Designing an antibody Fv against a putative pterin-4-alpha-carbinolamine dehydratase

The starting design is an antibody Fv that sits mainly across the strands and adjoining loops of its target, a putative pterin-4-alpha-carbinolamine dehydratase from Bacteroidota. All structures and binding effects here are computed, not measured.

Target sequence: MKPVLTDSELHLAIPTLKAWKIENDHLVKHFRFDDFSEAFAFMSRVALLSEKLNHHAHWLAVYNKVSLSLQTHEAGGITEKDLEFARMVDDFAD

Starting design: VH: QVQLVESGAEVKKPGSSVKVSCKASGGTFDLHIVSWVRQAPGRGLEWMGRFDLDDDEANYAQNFPGRVTITADKSTSTVYMELRSLTSDDTAVYYCAREFLLYFLGVWGQGTMVTVSS VL: AIRMTQSPSTLSASVGDRVTITCRASQTISGLVAWYQQKPGKAPKLLIYDVSILESGVPSRFSGSGSGTEFTLTISSLQPDDFATYYCQQSDEDEIFTFGQGTRLEIK

A model of the two together, with the target as the first chain:
């Protein structure tokens, strides 16, 4: 099990990500799309990534808005698995 | 570990204004979106409005028409709520809360008691 | 605006009891529902978000469920620390927040 990242480790890692932030000890990013179809396409890509990494985000979708919330539940915090997930989401071409 | 610290209790006369501050402390904490919620003594919670520090936009509840202004100072990680034209009905504890996932209130300040009396 | 009505307003119960608090929306909502616990003299604390997801550190005896217009908070085996006031909250697509009036859970 990957260890929970310290505040110092997160401080160094967050700037290397594209607009991910820490909310309630979760690594969070908010997305806005043109419409539901684009939001659903994005969520489908996230689902495939979740299977590939065997790591799951909590996601919340309201029409054209999607929020992803990442945490390693068994560790009780943000780990390197969450950072890897976030980096791969950032690599999605559009 | 991360806390929202509000300014101290206030006693105000009817017709005046109050401005409450809410500052983040501890950890690597960005405010992003902060809501204000009040609670009159013995009563429930009432959402007042929010400020989005990323967009510099405020949104207000309809039950405070023209009386609330919410602003922020990004350099000090502080959000302010000003309530004008006070009446005794505005006696309440005023909470700031950082939003979580846009739709929930994750981290709350300790509350600021504002008492409006003659 | 959407109204949230909680029932009961006051609930008396004993340690070990199963308790359920209900929150009803005035119209069908998308399920952006949270539950907060507030103890006297303290700020509210987020317990449950998105209807059923427990916040970190919340005991597993708490659970949330519901859809449409009816949402519930359940405590499966009441503990002394659970005597408090509970609020439901919903958000809509315009990100407007509405709270229920609260349910005060008292020791019997």
């Amino acid at each position: 099990m990957k260890p929970v990242l310290t505040d110092s480790e997160l401080h160094l890692a967050i700037p290397t990500l594209k607009a991910w932030k820490i909310e309630n000890d979760h690594l969070v990013k908010h997305f806005r799309f043109d419409d539901f179809s684009e939001a659903f396409a994005f969520m489908s890509r996230v689902a495939l990534l979740s299977e590939k990494l065997n790591h799951h985000a909590h996601w919340l979708a309201v029409y054209n808005k999607v929020s992803l919330s990442l945490q390693t539940h068994e560790a009780g915090g943000i780990t390197e698995k969450d950072l890897e997930f976030a980096r791969m989401v950032d690599d999605f071409a559009d | 570990q991360v806390q929202l610290v509000e300014s101290g209790a206030e006693v105000k006369k009817p017709g005046s204004s109050v401005k409450v501050s809410c500052k983040a402390s501890g950890g690597t904490f960005d405010l992003h979106i902060v809501s204000w919620v009040r609670q009159a003594p013995g009563r429930g919670l009432e959402w007042m409005g929010r400020f989005d520090l990323d967009d510099d936009e405020a949104n207000y509840a309809q039950n405070f028409p023209g009386r609330v202004t919410i602003t922020a100072d990004k350099s000090t990680s502080t959000v302010y709520m000003e309530l004008r034209s006070l009446t005794s009905d505005d006696t309440a504890v005023y909470y700031c809360a950082r939003e979580f996932l846009l739709y929930f209130l994750g981290v709350w300040g300790q509350g600021t008691m504002v008492t409006v009396s003659s | 605006a959407i109204r949230m009505t909680q029932s009961p307003s006051t609930l008396s119960a004993s340690v070990g009891d199963r308790v359920t608090i209900t929150c009803r929306a005035s119209q069908t909502i998308s399920g952006l529902v949270a539950w907060y616990q507030q103890k006297p003299g303290k700020a509210p604390k987020l317990l449950i978000y998105d209807v059923s997801i427990l916040e970190s550190g919340v005991p597993s005896r708490f659970s949330g469920s519901g859809s449409g217009t009816e949402f519930t908070l359940t405590i499966s085996s009441l503990q002394p620390d659970d005597f408090a006031t509970y609020y439901c909250q919903q958000s809509d697509e315009d990100e407007i927040f509405t709270f229920g009036q609260g349910t005060r859970l008292e020791i019997k």

Numbering is sequential along each chain, and residues without a VH or VL label belong to the target. In CDR-H3, VH Phe100 rests on Glu23, Asn24 and His26, VH Leu102 on His30, and VH Tyr103 on Leu60 and Val62, a hydrophobic patch also covered by VL Leu32. VH Asp54 forms a salt bridge with Lys21, and VL Glu95 with Lys65. Each round starts from the running best, and mutations carry forward only where stated.

1. VH Tyr103Phe + VL Glu55Tyr. The old tyrosine lies on Leu60 and Val62, and the CDR-L2 glutamate hydrogen-bonds to Asn24. The binder bearing this pair is predicted to engage the target more tightly than the starting design does, and becomes the running best. In a shifted pose, VH Phe103 also reaches Lys65, while VL Tyr55 lies against Glu23 and Asn24 and hydrogen-bonds to Glu23. VH Asp52 and VH Asp55 gain salt bridges to Arg32, though the one to Lys21 goes. Replacing an acid near Glu23 with an aromatic hydrogen-bond donor plausibly helps, but either mutation could contribute.

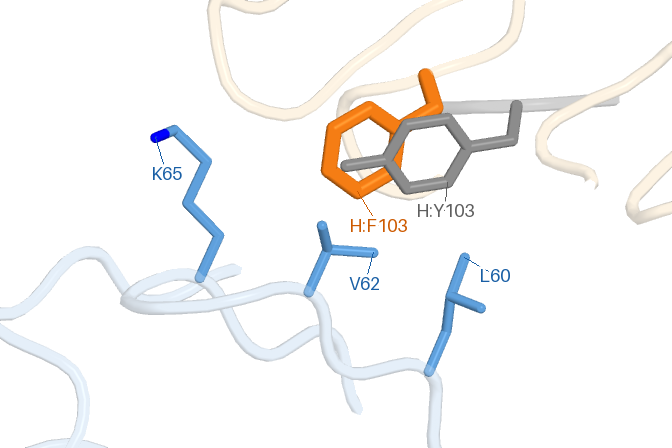
VH Tyr103Phe, with the old side chain gray, the new one orange, and target Leu60, Val62 and Lys65 blue. Each close-up shows one of several predicted models, with close polar atoms joined by dashes; the discussion ignores those that don't recur across predictions.

2. VH Thr28Asp + VL Tyr55Leu. The CDR-H1 threonine touches His11 on a helix, and the tyrosine holds Glu23 and Asn24. Model output for the pair: greatly impaired binding. VH Asp28 finds no stable partner, and VL Leu55 keeps only Asn24. Leucine lacks the tyrosine's reach and hydroxyl, so losing Glu23 is a likely cost.

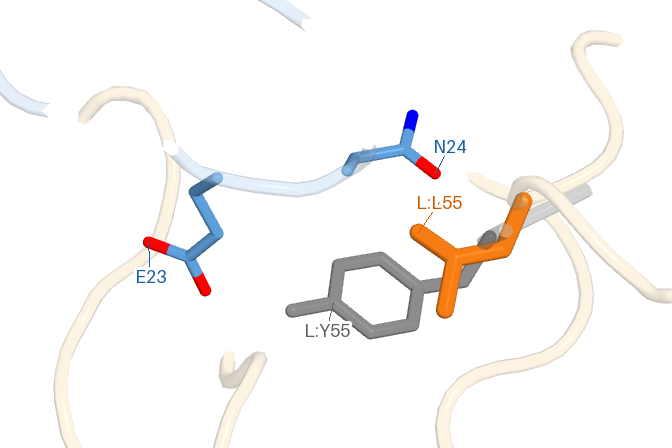
VL Tyr55Leu beside target Glu23 and Asn24.

3. VH Leu101Tyr + VL Leu32Phe + VL Glu95Leu. VH Leu101 contacts Ser67, VL Leu32 covers the hydrophobic patch, and the CDR-L3 glutamate pairs with Arg32 and Lys65. Carrying these, the binder is predicted to bind far more weakly than the running best. The pose moves, with VH Tyr101 spreading over His58 to Leu60 and Ser67 to Ser69. VL Phe32 keeps the patch, but VL Leu95 only grazes Lys65. The added contacts apparently fail to repay the lost salt bridges or the rearrangement.

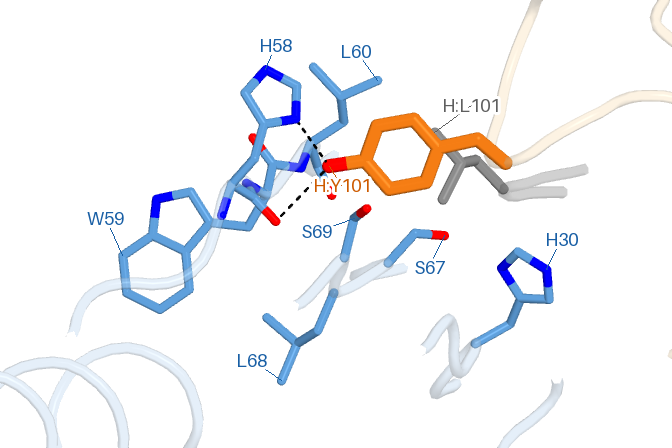
VH Leu101Tyr among target His30, His58 to Leu60, and Ser67 to Ser69.

4. VH Ile33Asp + VH Val34Ile + VL Tyr55Gln. The isoleucine leans on His30, the valine has no stable target contact, and the tyrosine holds Glu23 and Asn24. This variant is expected to engage the target much less tightly than the running best does. No reliable pose emerges, so contacts cannot explain the result, although making two packing residues more polar could contribute.

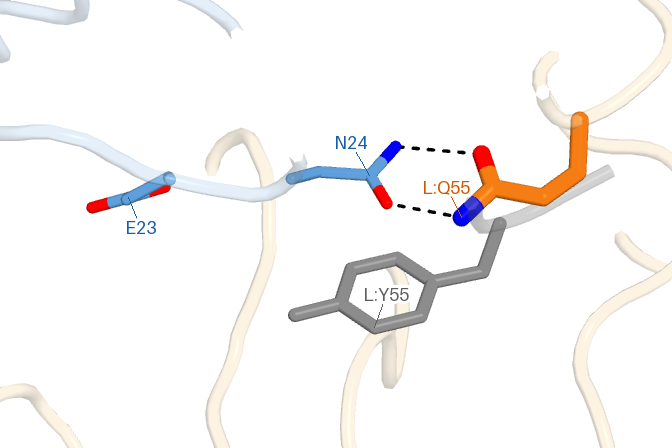
VL Tyr55Gln with target Glu23 and Asn24.

5. VH Asp52Glu + VH Asp54Gly + VH Leu101Asn + VH Leu102Ile. In CDR-H2, VH Asp52 pairs with Arg32 and VH Asp54 brushes Ala19 and His30, while the leucines cover Ser67, His30 and Lys65. Model output for this set: severely impaired binding. The Fv cannot be placed with confidence. Disturbing the middle of CDR-H3 is one possible cause, but no single mutation can be blamed.

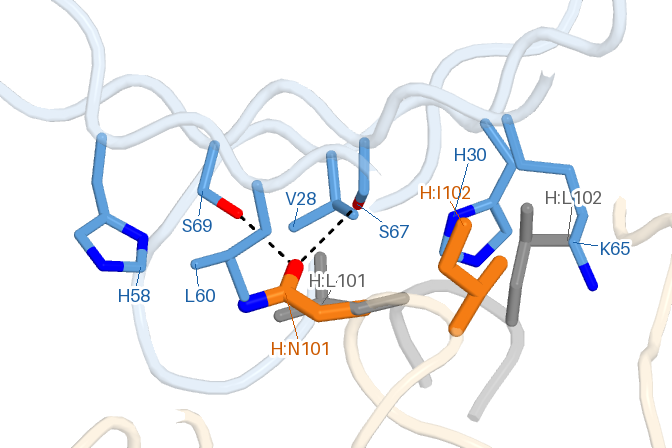
VH Leu101Asn + VH Leu102Ile amid target residues including His30, Lys65 and Ser67.

6. VL Leu32Val + VL Glu95Arg. The CDR-L1 leucine covers Leu60 and Val62, and the glutamate pairs with Arg32 and Lys65. With both mutations, predicted binding is impaired relative to the running best. The pose shifts, VL Val32 scarcely reaches Leu60, and VL Arg95 rests on Val62 close to Lys65. Thinner packing and repulsion between positive charges are both plausible costs.

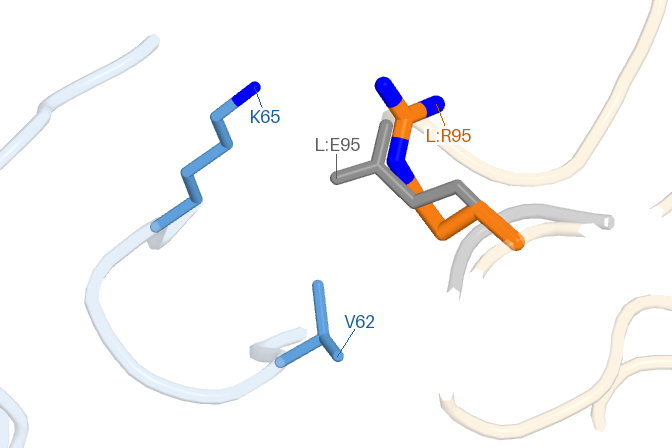
VL Glu95Arg near target Val62 and Lys65, with the old binder overlaid on the new pose.

7. VH Phe100Ile + VL Tyr55Ile. Both rings lie against Glu23 and Asn24. The binder bearing the isoleucines is modelled as engaging the target far less tightly than the running best does. In an altered pose, VH Ile100 keeps only Glu23 and VL Ile55 only Asn24, and the tyrosine's hydrogen bond is gone. Broad rings probably span this pair better than short, branched side chains.

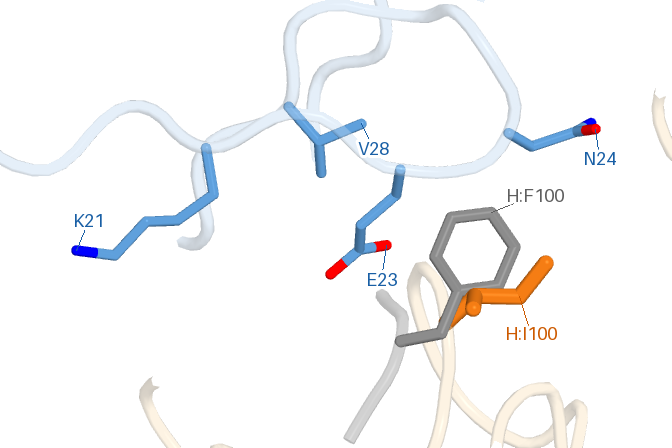
VH Phe100Ile with target Lys21, Glu23, Asn24 and Val28.

8. VH Thr28Val + VH Leu102Trp + VL Asp50Glu + VL Ile53Leu. The threonine touches His11 and the leucine His30 and Lys65, while in CDR-L2 the aspartate skims Leu60 and the isoleucine His58. Model output for the set: improved binding, so all four carry forward. VH Trp102 lies across His30, Phe31, Arg32 and Lys65 and hydrogen-bonds to the Val66 backbone. VL Glu50 hydrogen-bonds to His58 and rests on Leu60, and VH Glu57 now pairs with Arg32. VH Val28 and VL Leu53 make little or no contact, so the large indole and longer acid are the likelier contributors, though neither is tested alone.

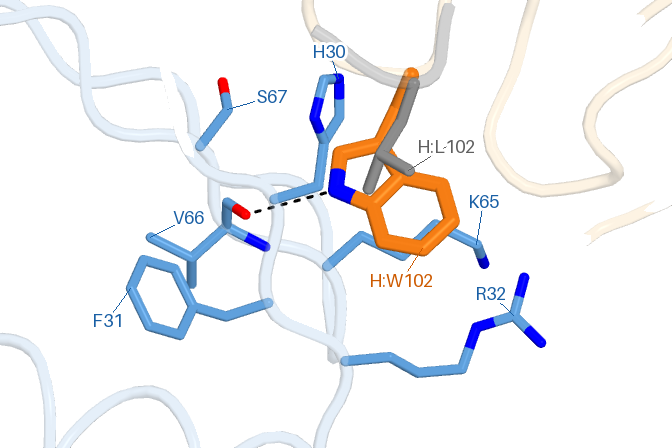
VH Leu102Trp among target His30 to Arg32 and Lys65 to Ser67.

9. VH Asp55Glu + VH Phe103Leu + VL Glu93Ser. The aspartate pairs with Arg32, the phenylalanine covers Leu60 and Val62, and VL Glu93 grazes Val62, Tyr63 and Lys65. Carrying these, the binder has weaker predicted binding than the running best. VH Glu55 loses the salt bridge, VH Leu103 keeps only Leu60, and VL Ser93 has no lasting contact. VL Leu32 also leaves the hydrophobic patch, so poorer coverage there may be part of the cost.

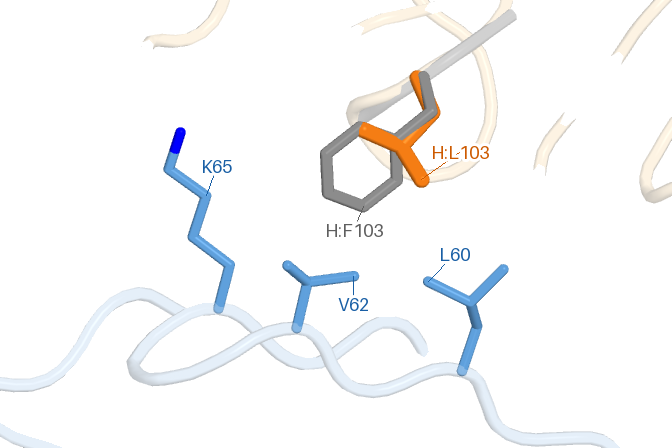
VH Phe103Leu beside target Leu60, Val62 and Lys65.

10. VH Asp30Thr + VL Tyr55Gln + VL Phe97Ile. The aspartate brushes Lys21, the tyrosine holds Glu23 and Asn24, and the phenylalanine has no stable target contact. This variant is predicted to engage the target much less tightly than the running best does. Of the new residues, only VL Gln55 keeps a contact, with Asn24. Losing Glu23 may matter, as may the loss of hydrogen bonds from the CDR-H3 backbone to His30.

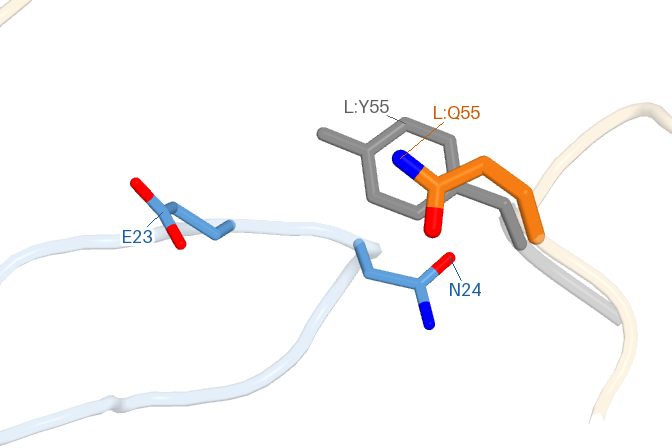
VL Tyr55Gln next to target Glu23 and Asn24.

11. VH Arg98Leu + VL Glu50Tyr. The arginine, at the base of CDR-H3, bonds to Glu23 and the Ile22 backbone, while the glutamate contacts His58 and Leu60. Model output for the pair: greatly impaired binding. VH Leu98 loses both partners, and VL Tyr50 keeps Leu60 without the His58 hydrogen bond. That missing bond may contribute, as may a lost salt bridge from VH Glu57 to Arg32, but this round cannot separate the mutations.

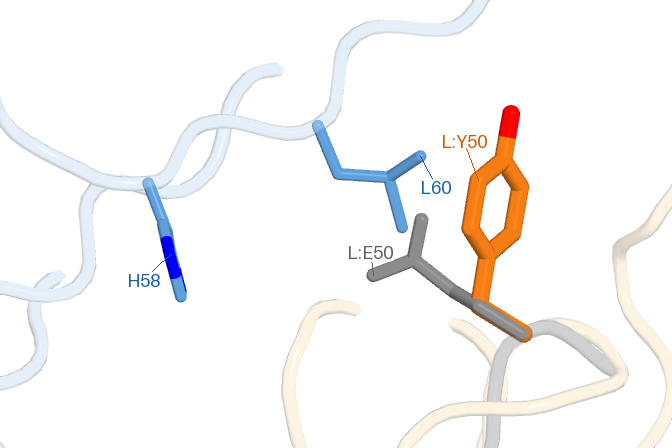
VL Glu50Tyr with target His58 and Leu60.

12. VH Asp30Gly + VH Asp52Arg + VL Tyr55Glu + VL Ser56Asp. The old aspartates lightly touch Lys21 and Arg32 respectively, the tyrosine holds Glu23 and Asn24, and the serine backbone bonds to Asn24. With these mutations, computed binding falls far below that of the running best. No dependable pose results. Repulsion is a reasonable guess, since the set puts acids near Glu23 and an arginine near Arg32.

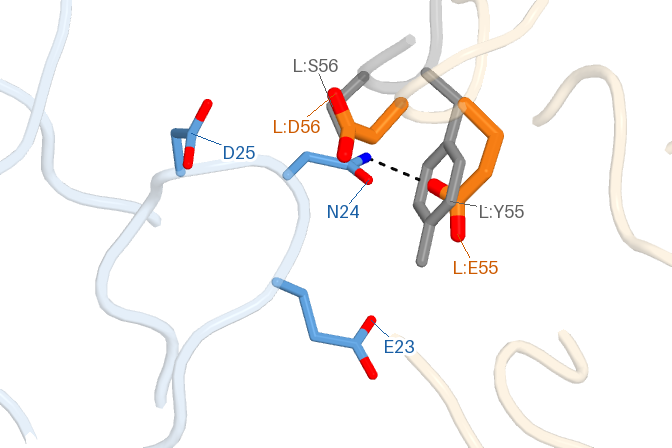
VL Tyr55Glu + VL Ser56Asp with target Glu23, Asn24 and Asp25.

13. VH Phe100Lys + VH Gly106Arg. The phenylalanine rests on Glu23 and Asn24, and the glycine just reaches Glu23. The binder bearing these is expected to engage the target far less tightly than the running best does. Its placement is uncertain. Positive charge near Glu23 seems a poor substitute for ring packing, and replacing glycine may also distort CDR-H3.

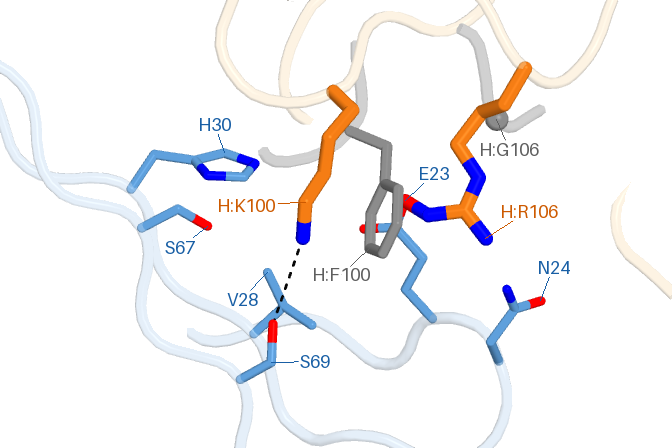
VH Phe100Lys + VH Gly106Arg amid target residues including Glu23, Asn24 and Val28.

14. VH Phe103Thr + VL Glu50Arg + VL Ser56Thr. The phenylalanine covers Leu60 and Val62, the glutamate bonds to His58, and the serine to Asn24. Model output for the set: severely impaired binding. There is no trustworthy pose to interpret, but a small polar residue on the hydrophobic patch and a reversed charge beside His58 are both suspects.

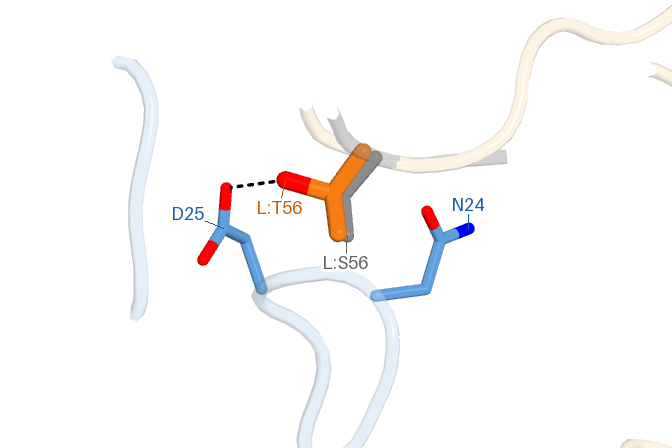
VL Ser56Thr beside target Asn24 and Asp25.

15. VH Ile33Leu + VL Tyr55Gln. The isoleucine grazes His30, and the tyrosine holds Glu23 and Asn24. Carrying the pair, the binder is predicted to be greatly impaired relative to the running best. VH Leu33 settles against His30 and VL Gln55 hydrogen-bonds to Asn24, but VH Glu57 loses its salt bridge to Arg32. Because the VH mutation is conservative, losing the tyrosine's hold on Glu23 is the likelier cause.

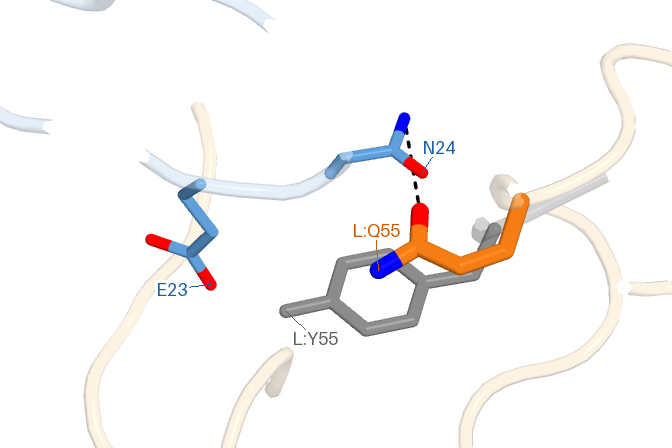
VL Tyr55Gln alongside target Glu23 and Asn24.

16. VH Glu99Trp + VH Gly106Pro + VL Leu54Gly. All three old residues make only glancing contact: the glutamate with Glu23 and His30, the glycine with Glu23, and the leucine with Asn24. This variant is modelled as engaging the target much less tightly than the running best does. VH Trp99 meets His30, while VH His32 loses Lys21 and His30 and VH Glu57 loses its salt bridge. Contacts hardly explain so large a drop, and the proline and new glycine may alter loop shape.

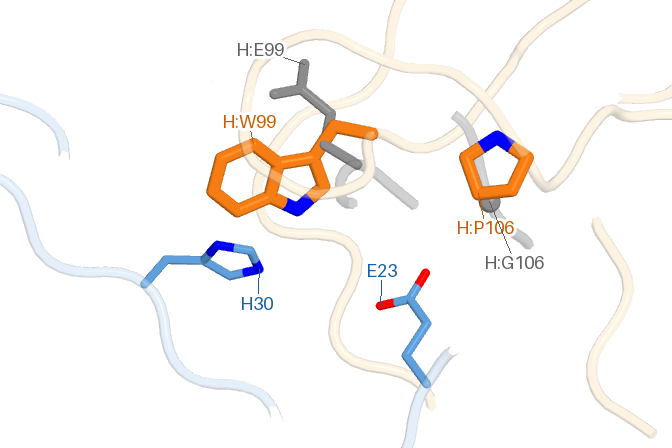
VH Glu99Trp + VH Gly106Pro with target Glu23 and His30.

17. VH Leu101Ala + VL Leu54Phe. VH Leu101 touches Ser67 and bonds through its backbone to His30, while VL Leu54 skims Asn24. Model output for the pair: impaired binding. VH Ala101 keeps the backbone bond but loses Ser67, and VL Phe54 remains peripheral. Alanine probably leaves space unfilled against the target's strands.

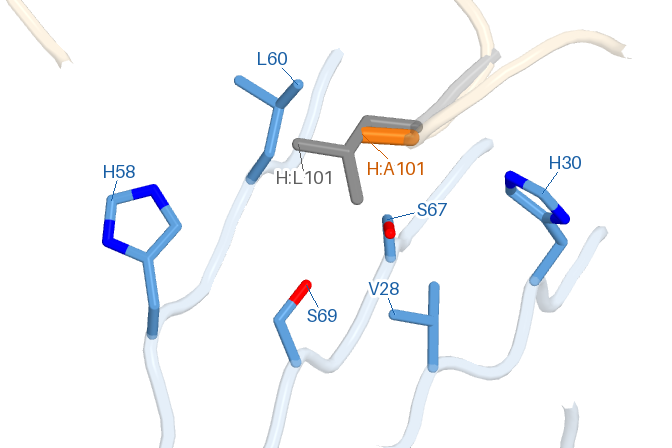
VH Leu101Ala amid target residues including His30, Leu60 and Ser67.

18. VH Asp52Glu + VH Asp55Phe + VH Arg98Thr. VH Asp52 only brushes Arg32, VH Asp55 forms a salt bridge with it, and VH Arg98 bonds to Ile22 and Glu23. Carrying these, the binder has better predicted binding than the running best, and all three are kept. VH Glu52 takes over the salt bridge and VH Phe55 lies against Arg32, perhaps in a cation–pi interaction. VH Thr98 makes little contact, but the VH Glu99 backbone bonds to Lys21. Better enclosure of Arg32 may explain the gain, and the bonds made by VH Arg98 appear dispensable here.

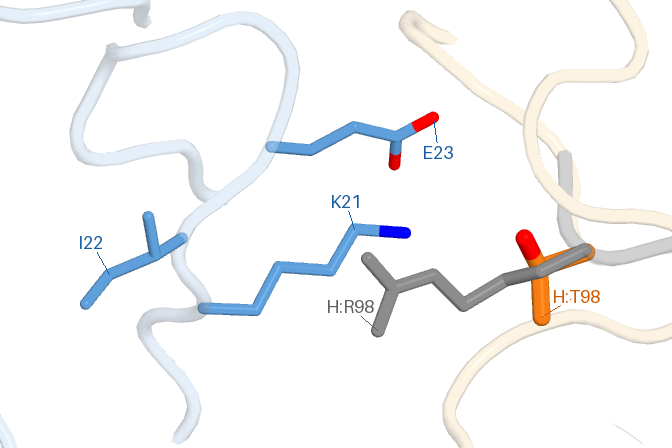
VH Arg98Thr beside target Lys21, Ile22 and Glu23.

The overall best design combines the mutations of rounds 1, 8 and 18. It has a confidently modelled interface and is predicted to bind far better than the starting design.

Final design: VH: QVQLVESGAEVKKPGSSVKVSCKASGGVFDLHIVSWVRQAPGRGLEWMGRFELDFDEANYAQNFPGRVTITADKSTSTVYMELRSLTSDDTAVYYCATEFLWFFLGVWGQGTMVTVSS VL: AIRMTQSPSTLSASVGDRVTITCRASQTISGLVAWYQQKPGKAPKLLIYEVSLLYSGVPSRFSGSGSGTEFTLTISSLQPDDFATYYCQQSDEDEIFTFGQGTRLEIK

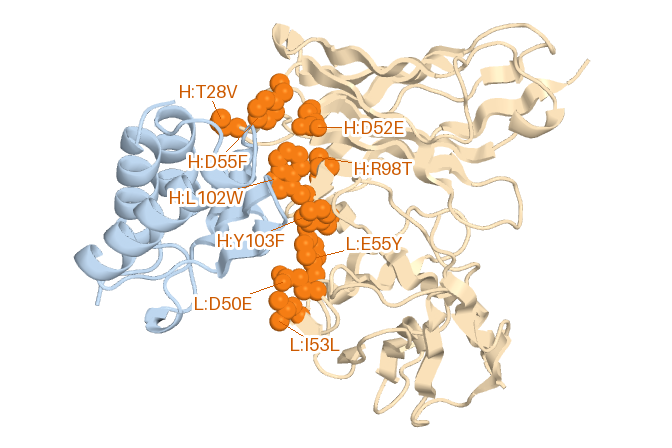
The whole final complex, with the target pale blue, the binder pale orange, and side chains that differ from the start as orange spheres.

The predictions favor aromatic packing across this target's strands, edged by suitable polar partners, although every preference is inferred from combined mutations. CDR-H3 carries the centre, with VH Phe100 on Glu23 and Asn24, VH Leu101 on Leu60 and Ser67, and a large indole at VH 102 that spans His30 to Arg32 and bonds to the target backbone. VH Phe103 and VL Leu32 supply the hydrophobic bulk that covers Leu60 and Val62.

Around this centre, the predictions favor tyrosine at VL 55 to cover and hydrogen-bond to Glu23, and glutamate at VL 50 to reach His58. The target's basic residues suit acids: VH Glu52 and VH Glu57 for Arg32, with a ring at VH 55 alongside, and VL Glu95 for Lys65. The predictions disfavor sets that remove the rings at VL 55, VH 100 or VH 103, shorten VH 101 or VL 32, replace VH Gly106, or put like charges beside Glu23, Arg32 or Lys65.